# Reading a Minibinder Interface on a DUF995 Domain-Containing Protein

The target is a DUF995 domain-containing protein from *Roseovarius azorensis*, and the binder is an 81-residue minibinder. Every structure and every outcome described here was computed; nothing was measured at the bench, so whether any of these designs really binds is unknown.

Target sequence: MRADWNIFDPEEQLVQGNIHKPDFDIASGKEQGLSLKRIDAQEVARMYFGKTWRWEDGHAYFGNNGALTATAENNSVGEGKWYVTGKGELCIEARWSSANYDSVDNKRCWAHAGDNSARIWQTPTSDMRAWHVFEPGKNLINGNPYARRFTHLKRKSDG

Starting binder sequence: MDETYRVLDAEIERGDDFTSVTIFVEDDDGDEFEATLLVFGVSPDGELNTAVVREPDQPVFSAAAHASLVRQAAAIAEARR

This is the structural model for those sequences.
């Protein structure tokens, strides 16, 4: 059951067409003339605070005091915490559930870096070779427009 | 889960878009760690709008613990005004 729950996988929606360059590595970043510099914790936190990260089958709201609420495929809901690490990694630790399945805890983190053209790159920390372009203006929207959907699905999940 | 955390000290840095409050915290077992609260403003009801900087191996704060840490940090900041 849990293996079929790739509930929070924004890489599938945020992957641009050039993300899997087999010889690209942020540590060596020079192979394609690309120079990446990690974005500090304060800037990453500002990027996400009070915003909703939206992907094809779900969304996650980064609320006050590290509150995280989310929905994903199969009408599942996520509830937990978000934070940033000192290395500028955005982390989500949430309990995911649906009306049809027992809850599962999940932790995911993403590293962030800027290039010399002011683009932002992101990779899951589980695979530091999977850098993709991340567009905050496109992928993050202000506020919590899905709050009512979350509440609705949460009641079904609890019920 | 009712964690209890005590703020031993706090350091405050004001930035352009946020204020960084670094807190030195002791848990119920006496273990000490550092956390940073980023304050982005005040909500209309007077609550601080905050995010947390911490490492993955540190405890995840419950809502009650987070509120307590914010109150303790604010008290330290007020005392230093």
């Amino acid at each position: 059951m849990r293996a079929d729950w790739n509930i929070f996988d924004p890489e599938e929606q945020l992957v641009q067409g050039n993300i899997h360059k087999p010889d690209f590595d942020i540590a060596s970043g020079k192979e394609q003339g690309l120079s990446l510099k990690r974005i500090d914790a304060q800037e990453v936190a500002r990027m996400y605070f009070g915003k909703t990260w939206r992907w094809e089958d779900g969304h996650a709201y980064f609320g006050n005091n590290g509150a995280l609420t989310a929905t994903a495929e199969n009408n599942s809901v996520g509830e937990g915490k978000w934070y940033v690490t000192g290395k500028g990694e955005l982390c989500i630790e949430a309990r995911w559930s649906s009306a049809n399945y027992d809850s599962v805890d999940n932790k995911r983190c993403w590293a962030h870096a800027g290039d010399n053209s002011a683009r932002i790159w992101q990779t899951p920390t589980s695979d530091m070779r999977a850098w993709h372009v991340f567009e905050p203006g496109k992928n993050l929207i202000n506020g919590n427009p899905y709050a009512r959907r979350f509440t609705h699905l949460k009641r079904k999940s609890d019920g | 889960m009712d964690e209890t955390y005590r703020v031993l000290d706090a350091e405050i840095e004001r930035g352009d878009d946020f204020t960084s409050v670094t807190i030195f915290v002791e848990d119920d077992d006496g273990d000490e760690f550092e956390a940073t609260l980023l304050v982005f403003g005040v909500s209309p009801d007077g609550e601080l709008n905050t995010a947390v900087v911490r490492e993955p191996d540190q405890p995840v704060f419950s809502a009650a613990a987070h509120a307590s840490l914010v109150r303790q940090a604010a008290a330290i900041a007020e005392a230093r005004r």

In its modelled pose, the starting design lay across a target helix (A41, Q42, A45, R46) and neighbouring strands. Binder strand 4 did much of the work. The backbones of L48 and T50 hydrogen-bonded to the target's N64, T50 also paired with N65, and V52 and R54 paired with V84 backbone to backbone. R54's side chain lay against Y83 and formed a salt bridge with E93. At the helix, binder D17 formed a salt bridge with R46, F18 and L38 rested on Q42, and F40 touched A45, R46 and F49. Elsewhere, E55 and H66 reached backbone atoms of G86 and N65.

## 1. F18A and R54W

According to the prediction, the F18A, R54W variant bound the target worse than the parent sequence, here the starting design, which was kept. Binder F18 had lain against the target's Q42, and the much smaller A18 still touched it. W54 kept R54's contact with Y83 and its backbone pairing with V84, but lost the salt bridge with E93. Tryptophan carries no positive charge to offer that glutamate, which may explain part of the drop, though the two replacements were not separated.

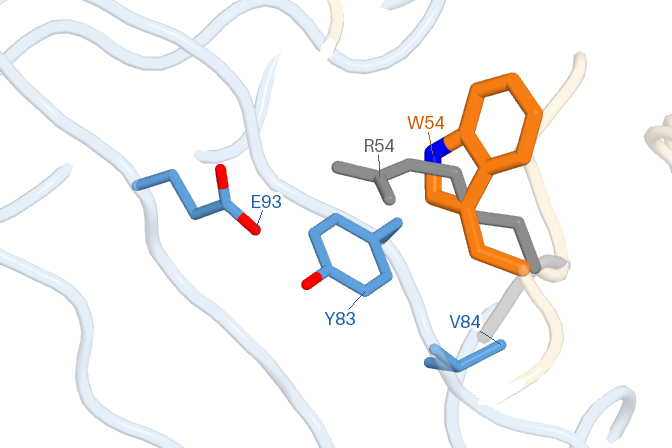
Close-up of R54W, with the old side chain in gray, the new one in orange and target residues Y83, V84 and E93 in blue. The close-ups each come from a single predicted structure, whose polar contacts are dashed; some don't hold up in repeat predictions, and the text doesn't count them.

## 2. H66Q and L69A

Adding H66Q and L69A to the binder was predicted to make binding much tighter, and both replacements were carried forward. On helix 1, H66 had hydrogen-bonded to the backbone of the target's N65; Q66 still hydrogen-bonded to N65. Position 69 touched no target residue before or after. Around them the pose changed: F18 gained contact with R46, S20 a hydrogen bond to Q42 and E47 one to N64, while F40 let go of A45, N49 of F49, and T50's side chain of N65. The new polar contacts may have helped, but the contacts cannot divide the credit between the two replacements.

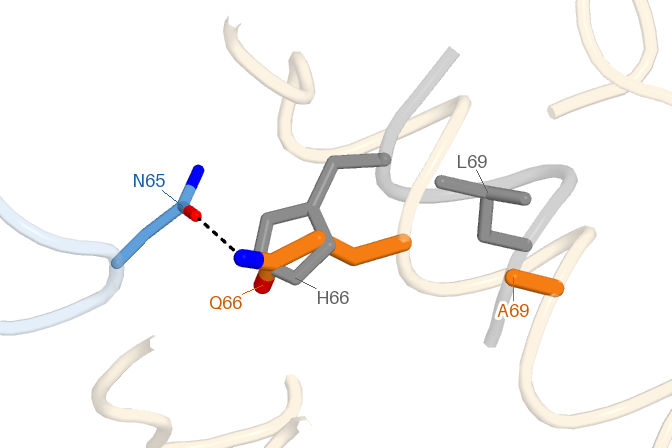
Close-up of H66Q and L69A, with the old binder laid onto the new pose and target residue N65 drawn.

## 3. F18Y, S20A, E55D and A67N

For the variant with F18Y, S20A, E55D and A67N, predicted affinity for the target was higher than the parent sequence's, and all four replacements joined it. F18 had rested on the target's Q42 and R46. Y18 stayed against R46 and hydrogen-bonded to Q42, while A20 gave up S20's own hydrogen bond to Q42. D55 no longer held the backbone of G86, and position 67 made no target contact either way. Tyrosine keeps the aromatic ring and adds a polar hydroxyl, which plausibly offset the loss at position 20; the share owed to each replacement is unresolved.

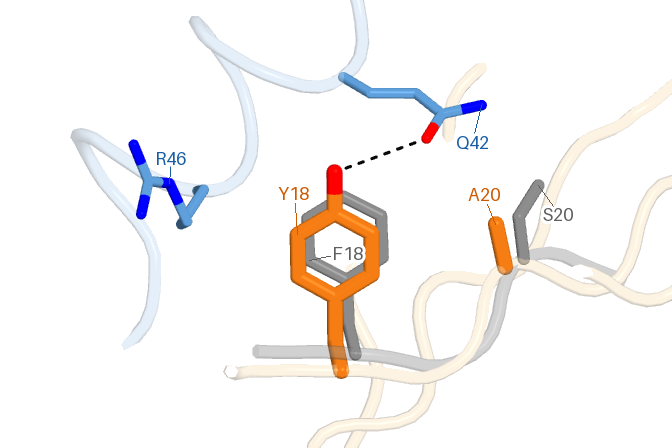
Close-up of F18Y and S20A beside target residues Q42 and R46.

## 4. T36L, V52E, V53D and Q66N

The T36L, V52E, V53D, Q66N variant was predicted to have far lower affinity for the target than the parent sequence, which stayed unchanged. In the parent, T36 grazed the target's Q42, V52 paired with V84 through its backbone, V53 sat against A41 and V84, and Q66 hydrogen-bonded to N65. The model gave no trustworthy placement for the variant, so its new contacts cannot be read. Two acids in place of two valines put negative charge where V53 had met nonpolar side chains, a likely source of trouble, although four replacements arrived together.

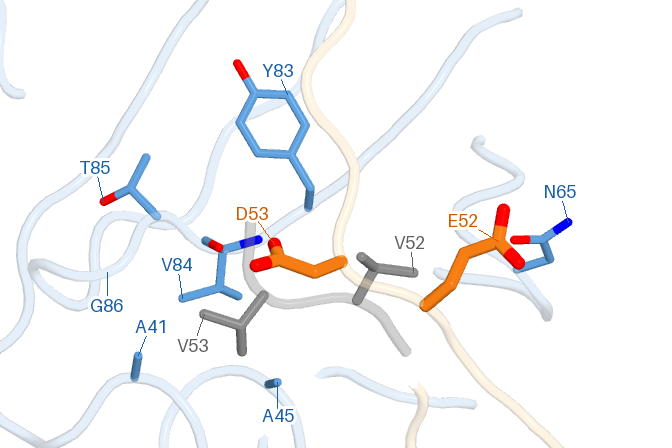
Close-up of V52E and V53D, with the variant laid onto the earlier design's pose and target residues A41, A45, N65, Y83, V84, T85 and G86 drawn.

## 5. T36V and R54L

According to the prediction, the T36V, R54L variant bound the target far worse than the parent sequence, so neither replacement was kept. V36 brushed the target's Q42 just as T36 had. L54 kept the contact with Y83 and the backbone pairing with V84; the salt bridge to E93 was already missing from the parent's pose. Nearby, A51 lost F49, P56 lost Y83 and Q66 lost its hydrogen bond to N65, while E47 and T50 gained hydrogen bonds to N65. Both replacements swapped a polar side chain for a greasy one, which may have mattered, but the contacts do not account for so large a fall.

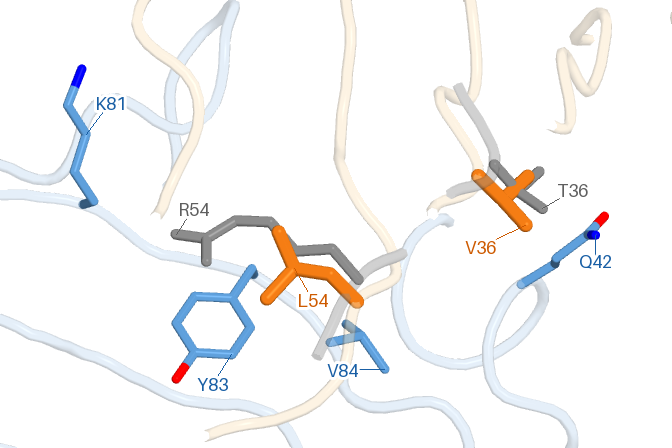
Close-up of T36V and R54L with target residues Q42, K81, Y83 and V84.

## 6. F61L and S62Y

Adding F61L and S62Y to the binder was expected to make binding much weaker, and the parent sequence was retained. F61 had hydrogen-bonded to the target's N65 through its backbone; L61 made no steady contact. S62 had only skimmed N65, whereas Y62 lay against K81. Farther away, Y18 lost R46, A51 lost F49 and V53 lost V84, while F40 regained A45, N49 regained F49, and T50 gained a hydrogen bond to N64. Tyrosine is far bulkier than serine, so it may have pushed this loop into a less favorable position.

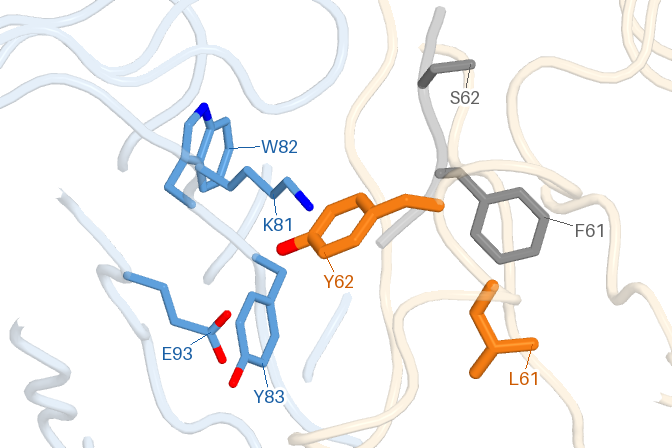
Close-up of F61L and S62Y, with the old binder laid onto the new pose and target residues K81, W82, Y83 and E93 drawn.

## 7. Y18F, L48F, T50I and Q66L

For the variant with Y18F, L48F, T50I and Q66L, predicted affinity was similar to the parent sequence's, and the parent was kept. F18 lost the hydrogen bond to the target's Q42 but rested on both Q42 and R46. F48 and I50 preserved the backbone hydrogen bonds to N64 and N65, which do not depend on side-chain identity. L66 exchanged a hydrogen bond to N65 for direct contact with it. E47 lost its hydrogen bond to N64, while N49 touched F49 and A63 touched N65. Nonpolar contacts may have compensated for the lost polar ones.

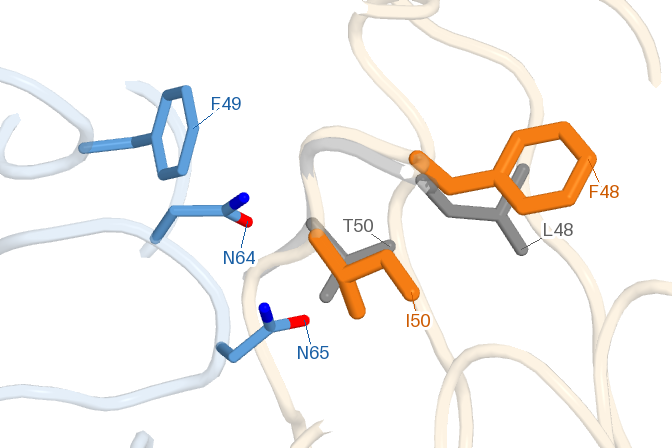
Close-up of L48F and T50I near target residues F49, N64 and N65.

## 8. S43D and R54L

The S43D, R54L variant was predicted to have far lower affinity than the parent sequence, which again stood. Position 43 touched no target residue as serine or as aspartate. L54, like R54, lay against the target's Y83 and paired with V84 through its backbone. With those contacts intact, the pose does not explain the result. One possibility is the loss of arginine's positive charge near the acidic E93, but S43D also altered the binder's charge.

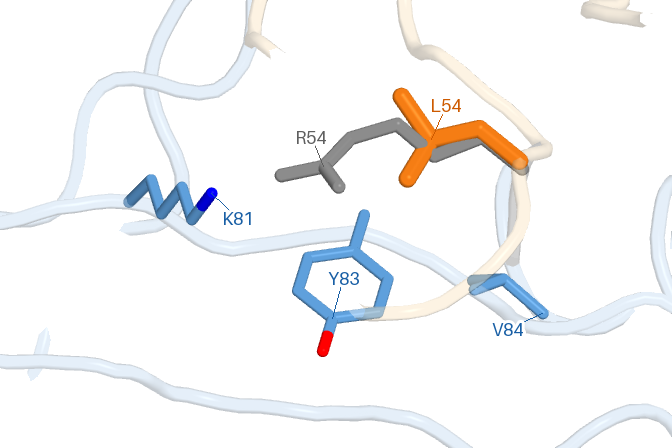
Close-up of R54L with target residues K81, Y83 and V84.

## 9. D27S and Q58N

According to the prediction, the D27S, Q58N variant bound the target no differently from the parent sequence, and neither replacement was adopted. D27 sat on binder strand 2 and Q58 in a loop, and neither made steady contact with the target. S27 and N58 did not either. Small polar replacements away from the interface would be expected to matter little, which fits the outcome.

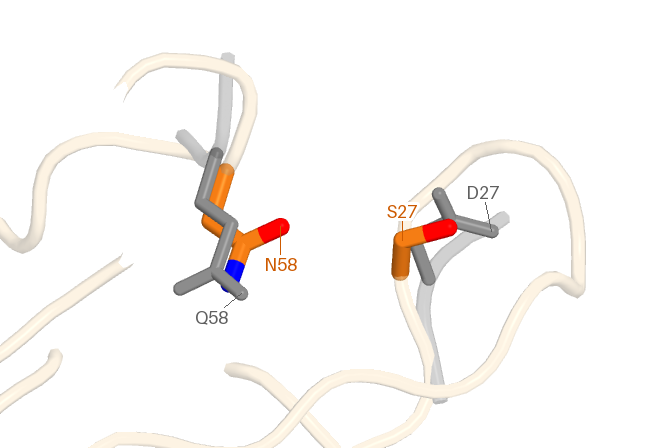
Close-up of D27S and Q58N, with no target residue close enough to be drawn.

## 10. F40Y, D55E, S62D and A63M

Adding F40Y, D55E, S62D and A63M to the binder was predicted to make binding weaker, and the parent sequence was kept. Y40 held the same contacts as F40, with the target's R46 and F49. E55 hydrogen-bonded to the backbone of G86, where D55 had only come close. D62 stayed at the margin of N65, and M63 now lay firmly against it. Yet D17 lost its side-by-side contact with R46, and Y18 lost both R46 and its hydrogen bond to Q42. That weaker hold on the helix may have outweighed the gains, though no single replacement can be blamed.

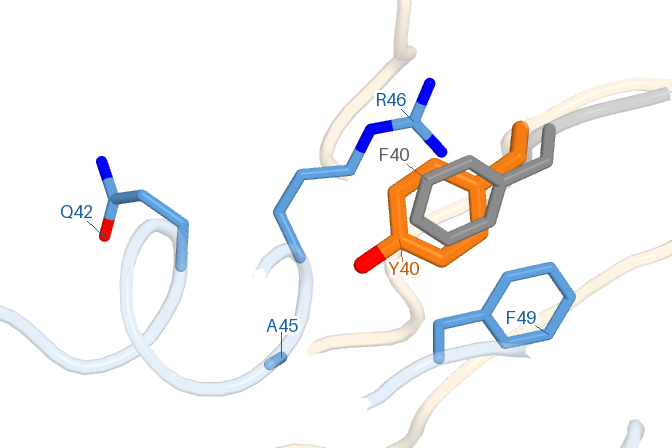
Close-up of F40Y among target residues Q42, A45, R46 and F49.

## 11. T36V and Q58N

For the variant with T36V and Q58N, predicted affinity was far lower than the parent sequence's, so nothing was carried forward. V36 grazed the target's Q42 exactly as T36 had, and position 58 remained free of target contacts. Q58N had made no predicted difference when paired with D27S, so suspicion falls on T36V. Valine is close to threonine in size but lacks its hydroxyl; that polarity may matter here, although the contacts show no reason.

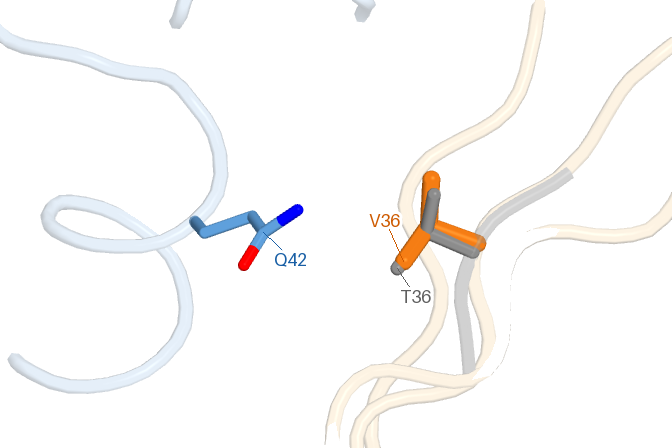
Close-up of T36V with target residue Q42.

## 12. I23V and R54L

The I23V, R54L variant was predicted to have far lower affinity for the target than the parent sequence, which remained in place. Position 23, on binder strand 2, made no target contact before or after. L54 repeated R54's contacts with Y83 and V84. Elsewhere, E47 exchanged its hydrogen bond to N64 for one to N65, T50 gained one to N65, A51 lost F49 and Q66 lost N65. Losing arginine's charge again offers a possible reason, but I23V was not tested apart from it.

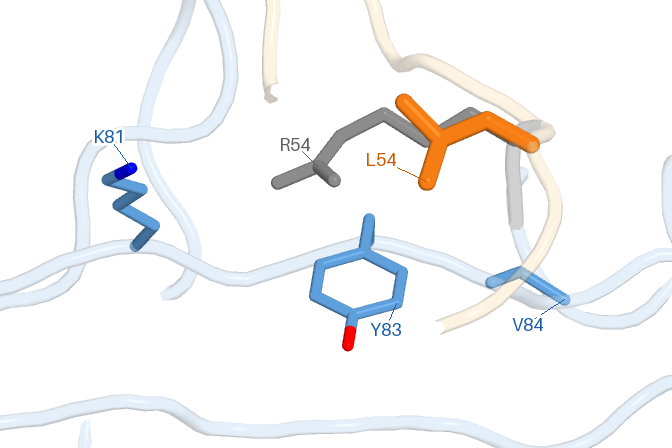
Close-up of R54L with target residues K81, Y83 and V84.

## 13. T50Y, V52I, R54I and A63S

According to the prediction, the T50Y, V52I, R54I, A63S variant bound the target far worse than the parent sequence, and none of the four was kept. Y50 retained the backbone hydrogen bonds to the target's N64 and N65 and added side-chain contact with N65. I52 kept its pairing with V84 and reached Y83, while I54 preserved R54's listed contacts. S63 lost a marginal touch on N65. F40 gained A45 and N49 gained F49, but D17 and Y18 came away from R46 and A51 from F49. Bulky Y50 may have forced part of that shift.

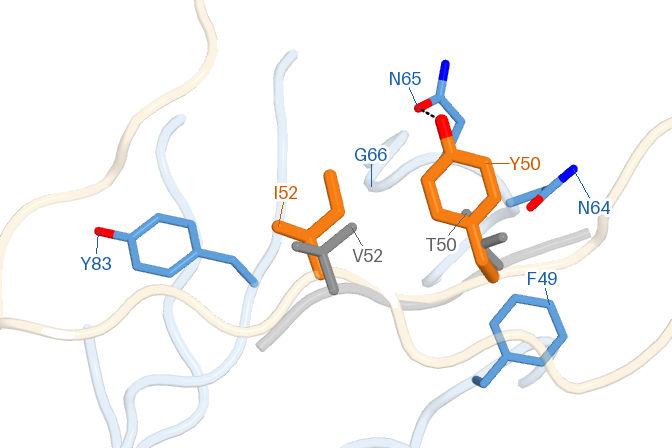
Close-up of T50Y and V52I with target residues F49, N64, N65, G66 and Y83.

## 14. Y18L, T19Y, Q58R and Q66L

Adding Y18L, T19Y, Q58R and Q66L to the binder was expected to make binding much weaker, and the parent sequence stayed. Y18 had hydrogen-bonded to the target's Q42 and rested on R46, and Q66 had hydrogen-bonded to N65; positions 19 and 58 had no steady target contact. The variant's pose was too uncertain to read. L66 had been tolerated in another combination, as had F18, so losing the aromatic ring at position 18 is one plausible cause among several.

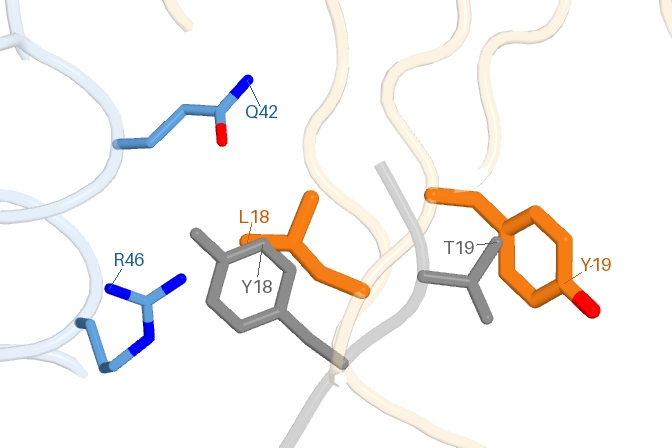
Close-up of Y18L and T19Y with target residues Q42 and R46.

## 15. D28E, R54L, D55E and A69L

For the variant with D28E, R54L, D55E and A69L, predicted affinity was far lower than the parent sequence's, and the parent was unchanged. E55 hydrogen-bonded to the backbone of the target's G86, and L54 kept its contacts with Y83 and V84. Positions 28 and 69 touched no target residue in either version. The visible contacts therefore improved slightly while the prediction fell. Loss of positive charge at position 54 could contribute, but the pose does not settle it.

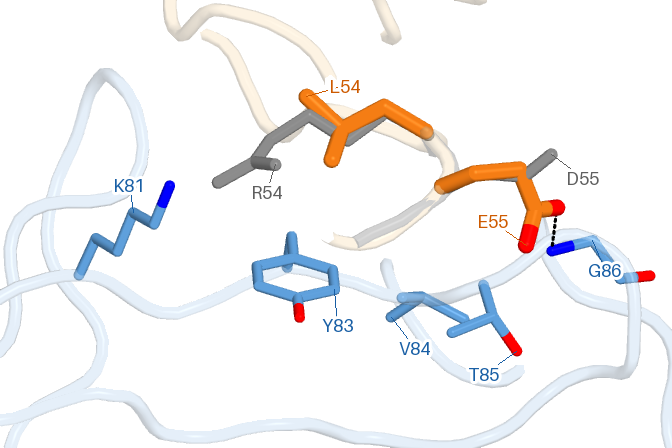
Close-up of R54L and D55E with target residues K81, Y83, V84, T85 and G86.

## 16. D17G and L38S

The D17G, L38S variant was predicted to have far lower affinity than the parent sequence, which was kept. D17 had formed a salt bridge with the target's R46, and L38 had rested on Q42. No reliable pose emerged for the variant. Glycine has no charge with which to answer R46, and serine offers much less nonpolar surface than leucine, so both losses may have counted.

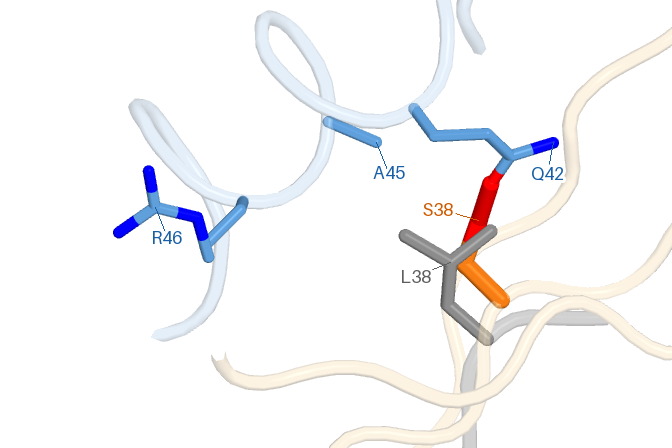
Close-up of L38S with target residues Q42, A45 and R46.

## The best design

The best design was the parent sequence reached with F18Y, S20A, E55D and A67N, added to H66Q and L69A. Its predicted binding was far better than the starting design's, and its modelled interface was confident.

Final binder sequence: MDETYRVLDAEIERGDDYTAVTIFVEDDDGDEFEATLLVFGVSPDGELNTAVVRDPDQPVFSAAAQNSAVRQAAAIAEARR

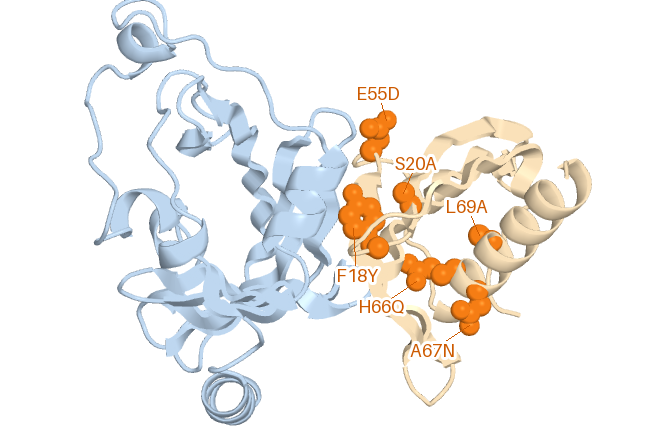
The whole final complex, with the target in pale blue, the binder in pale orange and the side chains that differ from the start shown as orange spheres.

## What this target wants from a binder

The predictions favor a binder that grips the target's helix and strands together. Facing the helix, position 17 appears to want an acid for R46, position 18 an aromatic side chain (tyrosine or phenylalanine), and position 38 a nonpolar one for Q42. D17 and L38 were only replaced together, so their separate importance is open.

Along binder strand 4, backbone pairing with N64, N65 and V84 forms the core. Positions 52 and 53 suit valine, and acids there are best avoided. Position 50 accepted isoleucine in one combination, while tyrosine appeared only in a much weaker one. Arginine is the safest choice at 54: tryptophan, leucine and isoleucine all appeared in weaker designs, always with other replacements. Threonine is likewise the prudent choice at 36.

At position 66, glutamine or leucine can serve N65. In the nearby loop, F61 and S62 are best left alone, since the designs that changed them fared worse. Finally, a preserved or added contact is no guarantee: E55 regained G86 in two designs that were still predicted to bind less well.